# Side-chain replacements in an antibody Fv directed at ZapA

A leucine in a loop between two helices marks the site on the target, the cell division protein ZapA from Gammaproteobacteria. In the starting antibody Fv, loops from both the heavy (VH) and light (VL) variable domains converge on it. All structures and binding effects described here come from computation rather than measurement.

Target sequence: MSVSQPVLAVTVFGRDYQFKVPQGQQTQLQQLADSLNEKLSVLHSQSPLSSRDQLLVLTTLNTLLELSQLQQQSAQAQHSISNLLQQISGQLKPA

Starting Fv: VH: QVQLQESGPGLVKPSQTLSLTCSFSGFIWNDPLVVLGWIRQPSGKGLEWLAYILTDGGTTYNPSLKSRLTISKDTSKNQVSLKITSVTAADTAVYFCARGEEEKIGYWGQGTLVTVSS VL: DIQMTQSTSSLSASVGDRVTITCRASQRISKNLAWYQQKPGKAVKLLIYYADTLDSGVPSRFSGSGSGTDYTLTISSLQQEDFATYFCQQSFSIPLTFGQGTKLEIK

This is the structural model for those sequences.
């Protein structure tokens, strides 16, 4: 009897990949694979003769761009929260 | 062996809907990179791509014809179908079923002639 | 839409000749170009894809070259069975578009 981390198999655009994942993360990995397949399908419909590698590279670049944009938005939001907290803190300190 | 065979009405009157069916054999269509679709050639003229359909049901149409085209599939019958609405004499052509992937259209049917005439 | 232009519509040649057929795209297509052979009553046959990759089973006398907007199909020693119409096709963007064809005729 083998006792090891669970293995999750995911299918990405017709090809199977196996990962050893902690028990609490299998659902998240499957959801990420489903999202990747949706993104690949959309790009494939826009370029129906593109190779697997071309579609994966384009999807990766689009995802990295989205990540960069979200990181910038998060930094801007953190600055706004810090400014608000300073304003609140200043109102609570007696002269 | 991969085989694609078109079936069509031969003659269609103007303003009617043209319906084509492609029966395919020699492969199981389960690779998401493989697309099936339609290309036409009017007499003495060049080839015009019409549409592709993907394994997941996604579709891609020639934008100049998109409002009149519908591509569909029936995987249980190994068939891909095309409908062209409101046909005119300009739709007279040989219609080819085709299979594409990986930068190439590697497999073509023999073609079926459809004539639009009153 | 990307227009594909084959400037020569008809070309006469003899068996054994070296033949070159040209194709120009209206914009750069990054070698996303294929060549096809069409004979009356026969299915269209793929010869070359990705500008210079020979499809399986195609005789080695066929070759492709080019980049950017200018592409060529070469037949190094013409055979009797090579008299046909040849089309280029771009796959860089939709709609997929074809050249108007070059008919290769026996001299």
């Amino acid at each position: 009897m083998s006792v090891s981390q669970p293995v999750l198999a995911v299918t990405v655009f017709g090809r199977d990949y196996q990962f050893k994942v902690p028990q609490g993360q299998q659902t998240q990995l499957q959801q990420l694979a489903d999202s990747l397949n949706e993104k690949l399908s959309v790009l494939h419909s826009q370029s129906p003769l593109s190779s697997r590698d071309q579609l994966l590279v384009l999807t990766t670049l689009n995802t990295l761009l989205e990540l960069s944009q979200l990181q910038q938005q998060s930094a801007q939001a953190q600055h706004s929260i810090s400014n608000l907290l300073q304003q609140i803190s200043g109102q609570l300190k007696p002269a | 062996q991969v085989q694609l065979q078109e079936s069509g009405p031969g003659l269609v009157k103007p303003s009617q809907t043209l319906s084509l069916t492609c029966s395919f054999s020699g492969f199981i269509w389960n690779d998401p990179l493989v697309v099936l679709g339609w290309i036409r050639q009017p007499s003495g003229k060049g080839l015009e791509w019409l549409a592709y359909i993907l394994t997941d049901g996604g579709t891609t149409y020639n934008p100049s014809l998109k409002s009149r085209l519908t591509i569909s599939k029936d995987t249980s019958k190994n068939q891909v179908s095309l409908k062209i609405t409101s046909v005119t004499a300009a739709d007279t052509a040989v219609y080819f079923c085709a299979r594409g992937e990986e930068e190439k259209i590697g497999y073509w049917g023999q073609g079926t002639l459809v004539t639009v005439s009153s | 839409d990307i227009q594909m232009t084959q400037s020569t519509s008809s070309l006469s040649a003899s068996v054994g000749d070296r033949v070159t057929i040209t194709c120009r795209a209206s914009q750069r297509i990054s070698k996303n170009l294929a060549w096809y052979q069409q004979k009356p009553g026969k299915a269209v046959k793929l010869l070359i894809y990705y500008a210079d990759t020979l499809d399986s089973g195609v005789p080695s006398r066929f070759s492709g070259s080019g980049s950017g907007t200018d592409y060529t199909l070469t037949i190094s020693s013409l055979q009797q069975e090579d008299f046909a119409t040849y089309f280029c096709q771009q796959s860089f963007s939709i709609p997929l578009t074809f050249g108007q064809g070059t008919k290769l005729e026996i001299k």

Numbering runs sequentially along each chain, not by an antibody scheme. The leucine, ZapA L49, is surrounded by VH Y52 and I105 and by VL S91 and L96. Nearby, CDR-H1 meets ZapA F13, and CDR-H2 lies along the helix bearing ZapA S41 and S45. Each variant is made from and compared with the incumbent, the best design up to that point.

## VH L33->S

Once VH L33->S is made, the predicted interaction with ZapA stays about the same, and the starting design remains the incumbent. This CDR-H1 leucine rests against ZapA F13 and R52, whereas serine only grazes F13, H44 and P48. The leucine's packing therefore appears dispensable.

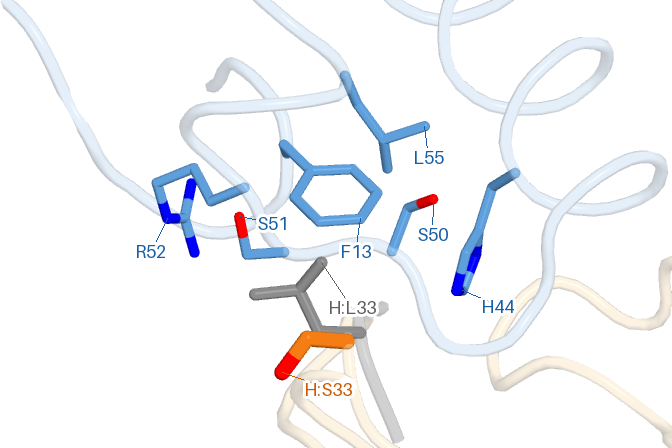
VH L33->S near ZapA F13, H44 and R52, with the old side chain gray, the new one orange and target residues blue. These views use one predicted model apiece and draw its polar contacts as dashes; the discussion ignores those that don't recur across predictions.

## VH G100->D

VH G100->D produces far looser predicted binding than the incumbent and is dropped. The CDR-H3 glycine lies just within reach of ZapA L49, and the aspartate variant cannot be placed reliably. There may be no room for a charged side chain so near the leucine.

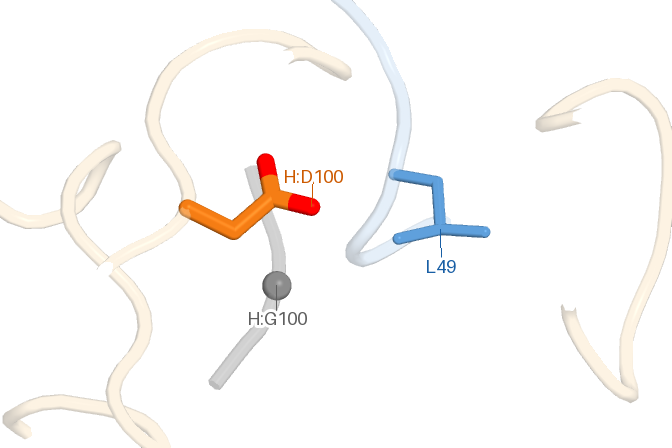
VH G100->D beside ZapA L49.

## VL S91->R

According to the prediction, the VL S91->R variant binds better than the incumbent, which it replaces. The CDR-L3 serine simply leans against ZapA L49. Arginine keeps that contact and hydrogen-bonds to the L49 backbone and to ZapA Q54, suggesting that its length brings polar partners within reach. In addition, VH E102 gains a hydrogen bond to the ZapA R52 backbone, and VH E103 settles against ZapA S51.

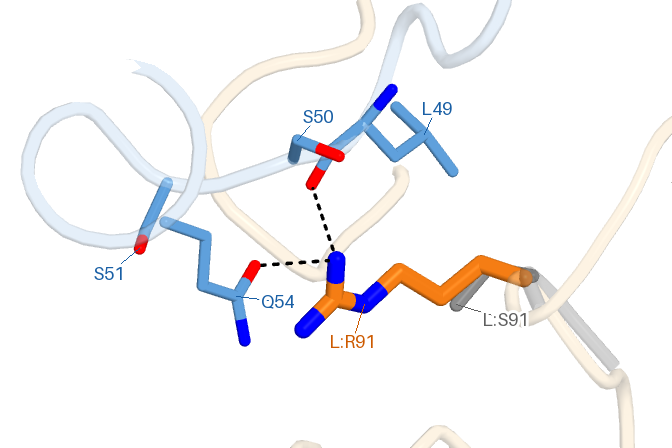
VL S91->R with ZapA L49, S50, S51 and Q54.

## VL L96->V

With VL L96->V, the modelled interaction is undermined, so leucine stays. This CDR-L3 side chain sits against ZapA L49, which the shorter valine scarcely reaches. The loss probably reflects a looser hydrophobic enclosure around the target leucine.

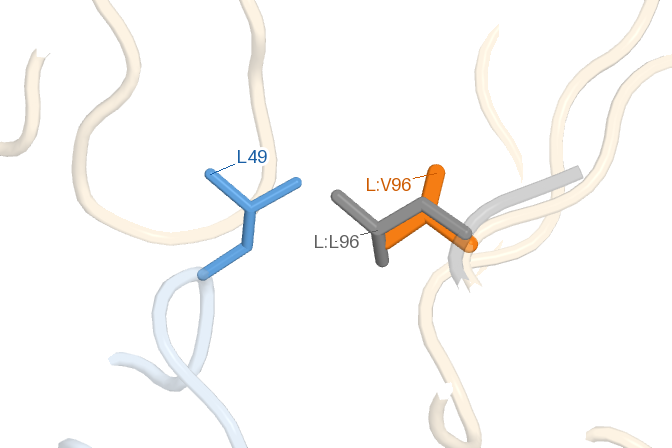
VL L96->V beside ZapA L49.

## VH E103->W

Compared with the incumbent, VH E103->W gives looser computed binding and is not kept. The CDR-H3 glutamate forms a backbone-to-backbone hydrogen bond with ZapA L49 and contacts S51. The tryptophan variant has no dependable modelled arrangement, so crowding by the large ring is only a possible explanation.

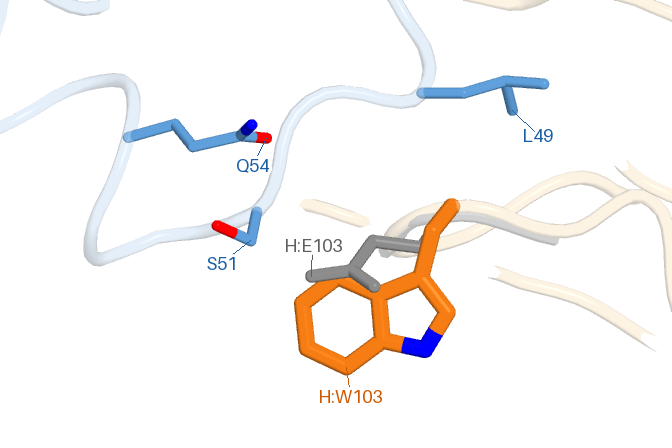
VH E103->W with ZapA L49, S51 and Q54.

## VH L33->W

The VH L33->W variant is predicted to bind worse than the incumbent and is set aside. Tryptophan retains the leucine's contacts with ZapA F13 and R52, extends to H44, S51 and L55, and hydrogen-bonds to the F13 backbone. VH E102 also gains a salt bridge with ZapA R52. However, VH P32 loses its backbone hydrogen bond to ZapA H44, and VL I94 loses contact with ZapA Q46. The ring may win local contacts at the expense of the wider fit.

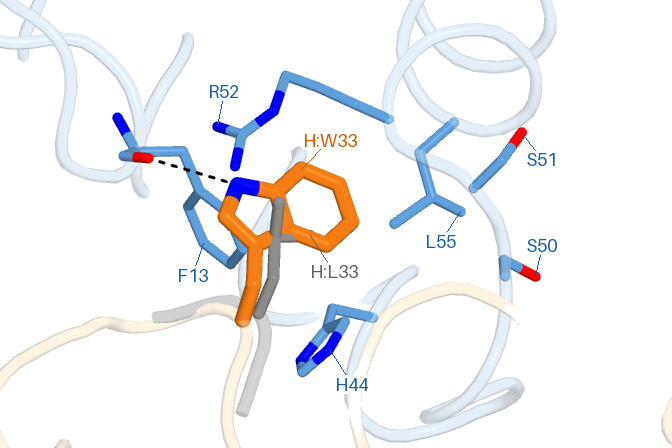
VH L33->W among ZapA F13, H44, S51, R52 and L55.

## VH P32->E

Once VH P32->E is made, the predicted interaction weakens, and proline is retained. The CDR-H1 proline lies against ZapA F13 and G14 and makes a backbone hydrogen bond to H44. Glutamate still meets F13 and hydrogen-bonds to the G14 backbone, but the H44 bond is absent. Proline's rigidity may help position this loop.

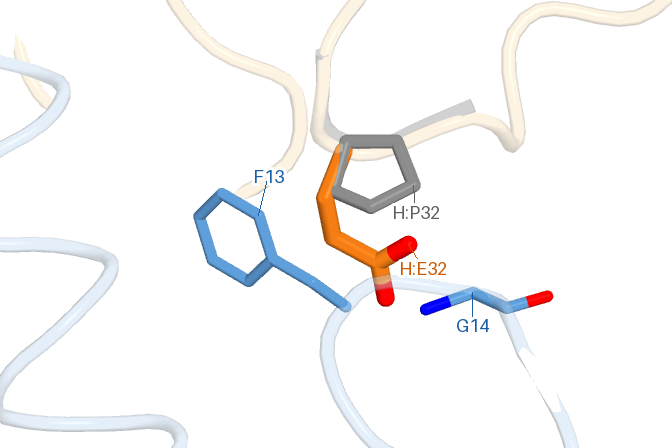
VH P32->E beside ZapA F13 and G14.

## VH E103->T

VH E103->T produces much looser modelled binding than the incumbent and is discarded. Glutamate engages ZapA L49 and S51, while the threonine variant yields no trustworthy geometry for comparison. Branching close to the main chain could disfavor the conformation needed for backbone pairing with L49.

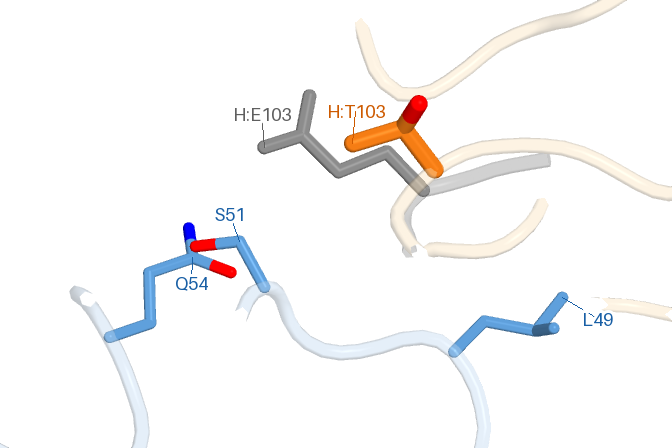
VH E103->T with ZapA L49, S51 and Q54.

## VH L33->E

By the prediction, the VH L33->E variant binds far worse than the incumbent, so leucine stays. Although the leucine contacts positively charged ZapA R52, the glutamate variant finds no well-defined placement. Removing water from a carboxylate beside ZapA F13 may cost more than any attraction to R52 returns.

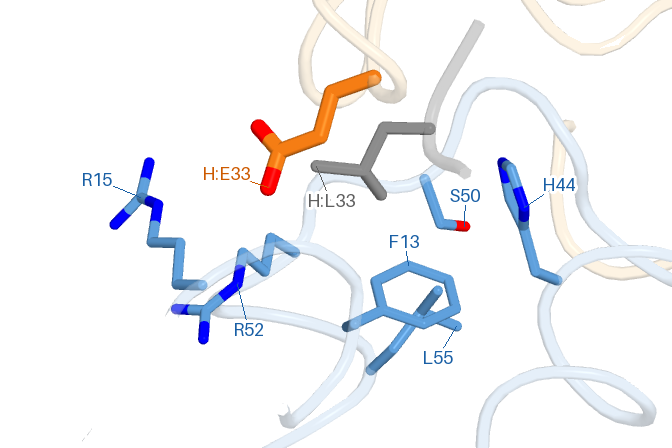
VH L33->E among ZapA F13, R15, H44 and R52.

## VH L33->N

With VH L33->N, the computed interaction is severely undermined, and the incumbent stands. No reliable model shows what replaces the leucine's contacts with ZapA F13 and R52. Polarity alone cannot be the cause, since serine is tolerated. Asparagine, like glutamate, may carry a polar group into a partly hydrophobic space that serine is too short to enter.

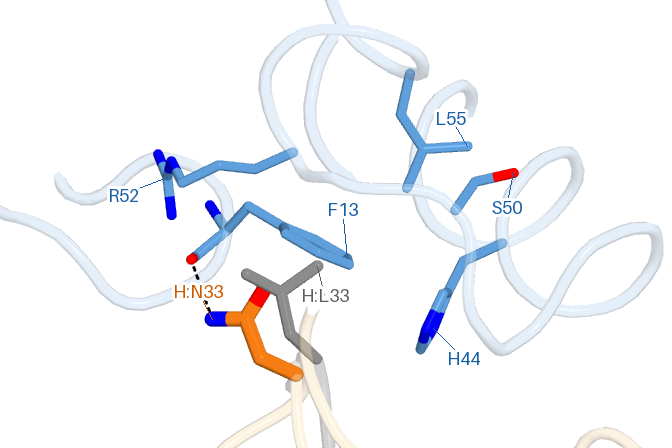
VH L33->N among ZapA F13, H44, R52 and L55.

## VH G58->R

VH G58->R produces tighter predicted binding and joins VL R91 in a new incumbent. The CDR-H2 glycine makes no consistent contact with the target. Arginine forms a salt bridge with ZapA E38, hydrogen-bonds to S41 and lies along S41, V42 and S45. Its long stem and positive tip appear well matched to this helix face and its acidic residue.

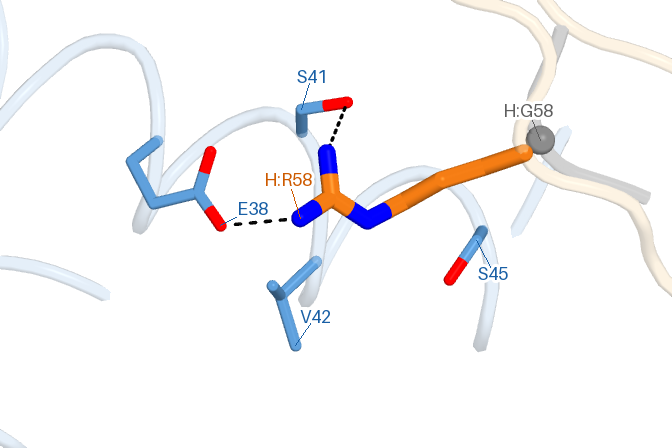
VH G58->R with ZapA E38, S41, V42 and S45.

## VH E103->H

The VH E103->H variant is expected to bind about as well as the incumbent, which keeps its glutamate. Histidine preserves the backbone pairing with ZapA L49, although the S51 contact and the bond from VL R91 to ZapA Q54 disappear. Main-chain geometry thus seems to matter more here than negative charge.

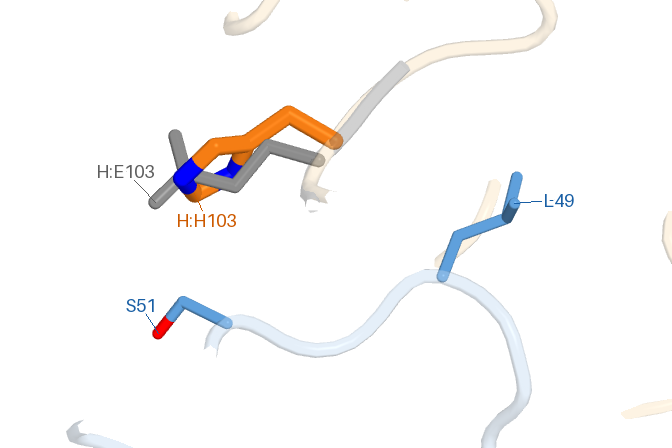
VH E103->H beside ZapA L49 and S51.

## VH L33->Y

Once VH L33->Y is made, the modelled interaction is weaker, and the replacement is rejected. Tyrosine adds ZapA S51 and L55 to the leucine's contacts with F13 and R52. VH Y52 gains contact with ZapA L49 relative to the incumbent, and VH E102 gains a salt bridge with ZapA R52, but VH V35 parts from ZapA P48. As with tryptophan, a bulky ring may shift the surrounding fit, though the contacts do not settle the cause.

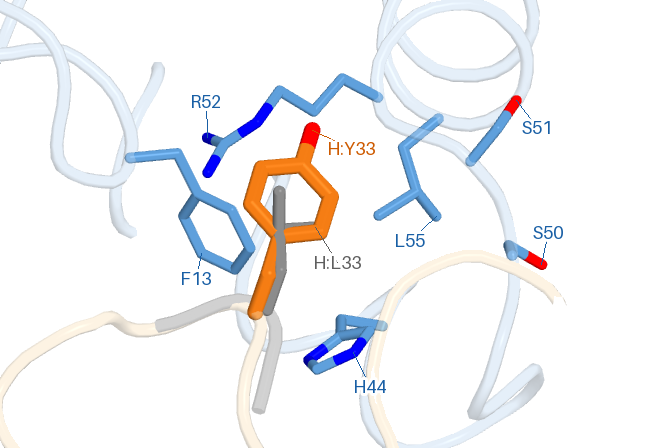
VH L33->Y among ZapA F13, S51, R52 and L55.

## VH R58->T

Relative to the incumbent, VH R58->T gives far looser predicted binding, so arginine is kept. Threonine merely brushes ZapA S41 and S45, giving up the E38 salt bridge, the S41 hydrogen bond and the packing along the helix. VH V35 and E102 also lose their packing against ZapA P48 and R52, respectively. This supports the inference that position 58 benefits from reach and positive charge.

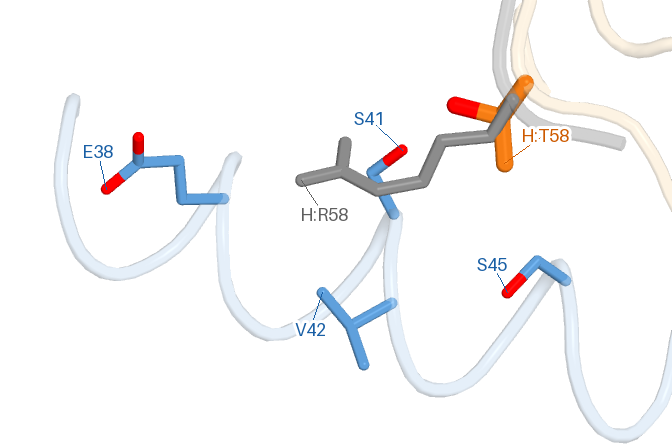
VH R58->T with ZapA E38, S41, V42 and S45.

## VH L54->P

According to the prediction, the VH L54->P variant binds better and becomes the incumbent. The CDR-H2 leucine rests against ZapA H44 and S45, whereas proline only skims H44. Also lost are the backbone hydrogen bond from VH P32 to ZapA H44 and the packing of VH V35 against ZapA P48 and of VH R58 against ZapA S41. The contacts do not explain the gain, although proline might stabilize a favorable loop shape.

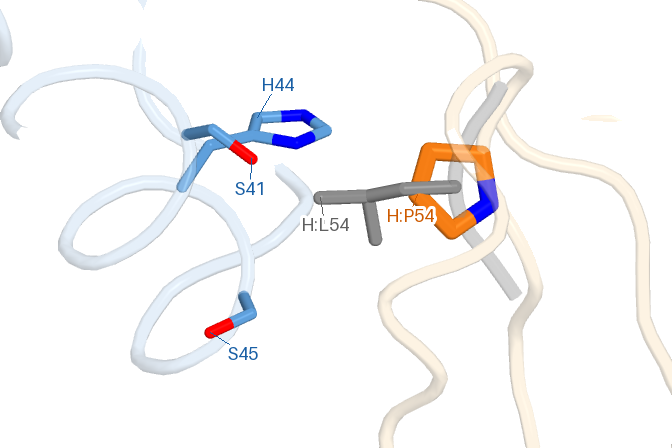
VH L54->P with ZapA S41, H44 and S45.

## The resulting design

The best design overall combines VL S91->R/VH G58->R/VH L54->P. It is predicted to bind far better than the starting Fv, with moderate confidence in the modelled interface.

Final Fv: VH: QVQLQESGPGLVKPSQTLSLTCSFSGFIWNDPLVVLGWIRQPSGKGLEWLAYIPTDGRTTYNPSLKSRLTISKDTSKNQVSLKITSVTAADTAVYFCARGEEEKIGYWGQGTLVTVSS VL: DIQMTQSTSSLSASVGDRVTITCRASQRISKNLAWYQQKPGKAVKLLIYYADTLDSGVPSRFSGSGSGTDYTLTISSLQQEDFATYFCQQRFSIPLTFGQGTKLEIK

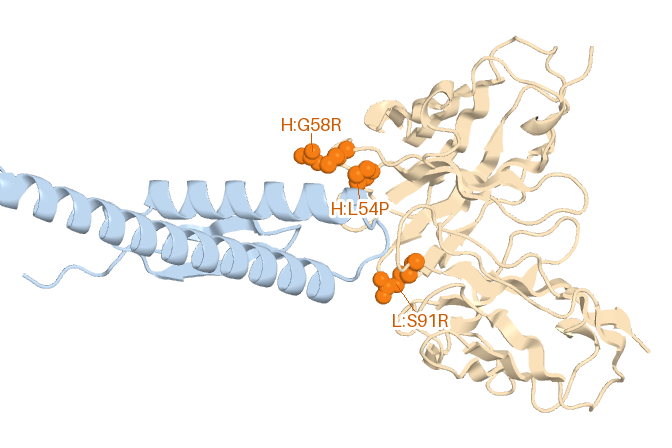
The whole final complex, with ZapA pale blue, the Fv pale orange and the side chains that differ from the start as orange spheres.

## What ZapA asks of a binder

The predictions favor enclosing the ZapA L49 side chain while hydrogen-bonding to its backbone. VH I105 and VL L96 supply hydrophobic walls, VH E103 pairs with the main chain, and arginine at VL 91 does both jobs while reaching ZapA Q54. Alongside, VH Y52 and VL I94 cover ZapA P48, and VH E102 engages ZapA S51 and R52.

Along the adjoining helix, they favor a long, positive side chain at VH 58 opposite ZapA E38, with VH D56 and T60 hydrogen-bonding to ZapA S41 and the S45 backbone. Proline is preferred to leucine at VH 54 and to glutamate at VH 32. Beside ZapA F13, VH 33 accepts leucine or serine, and in CDR-H3, VH 103 accepts glutamate or histidine.

The predictions most strongly disfavor aspartate at VH 100, threonine at VH 58 or 103, and glutamate or asparagine at VH 33. They also disfavor shortening VL 96 to valine, placing tryptophan at VH 103, and putting large aromatic rings at VH 33, even though those rings touch more of the target.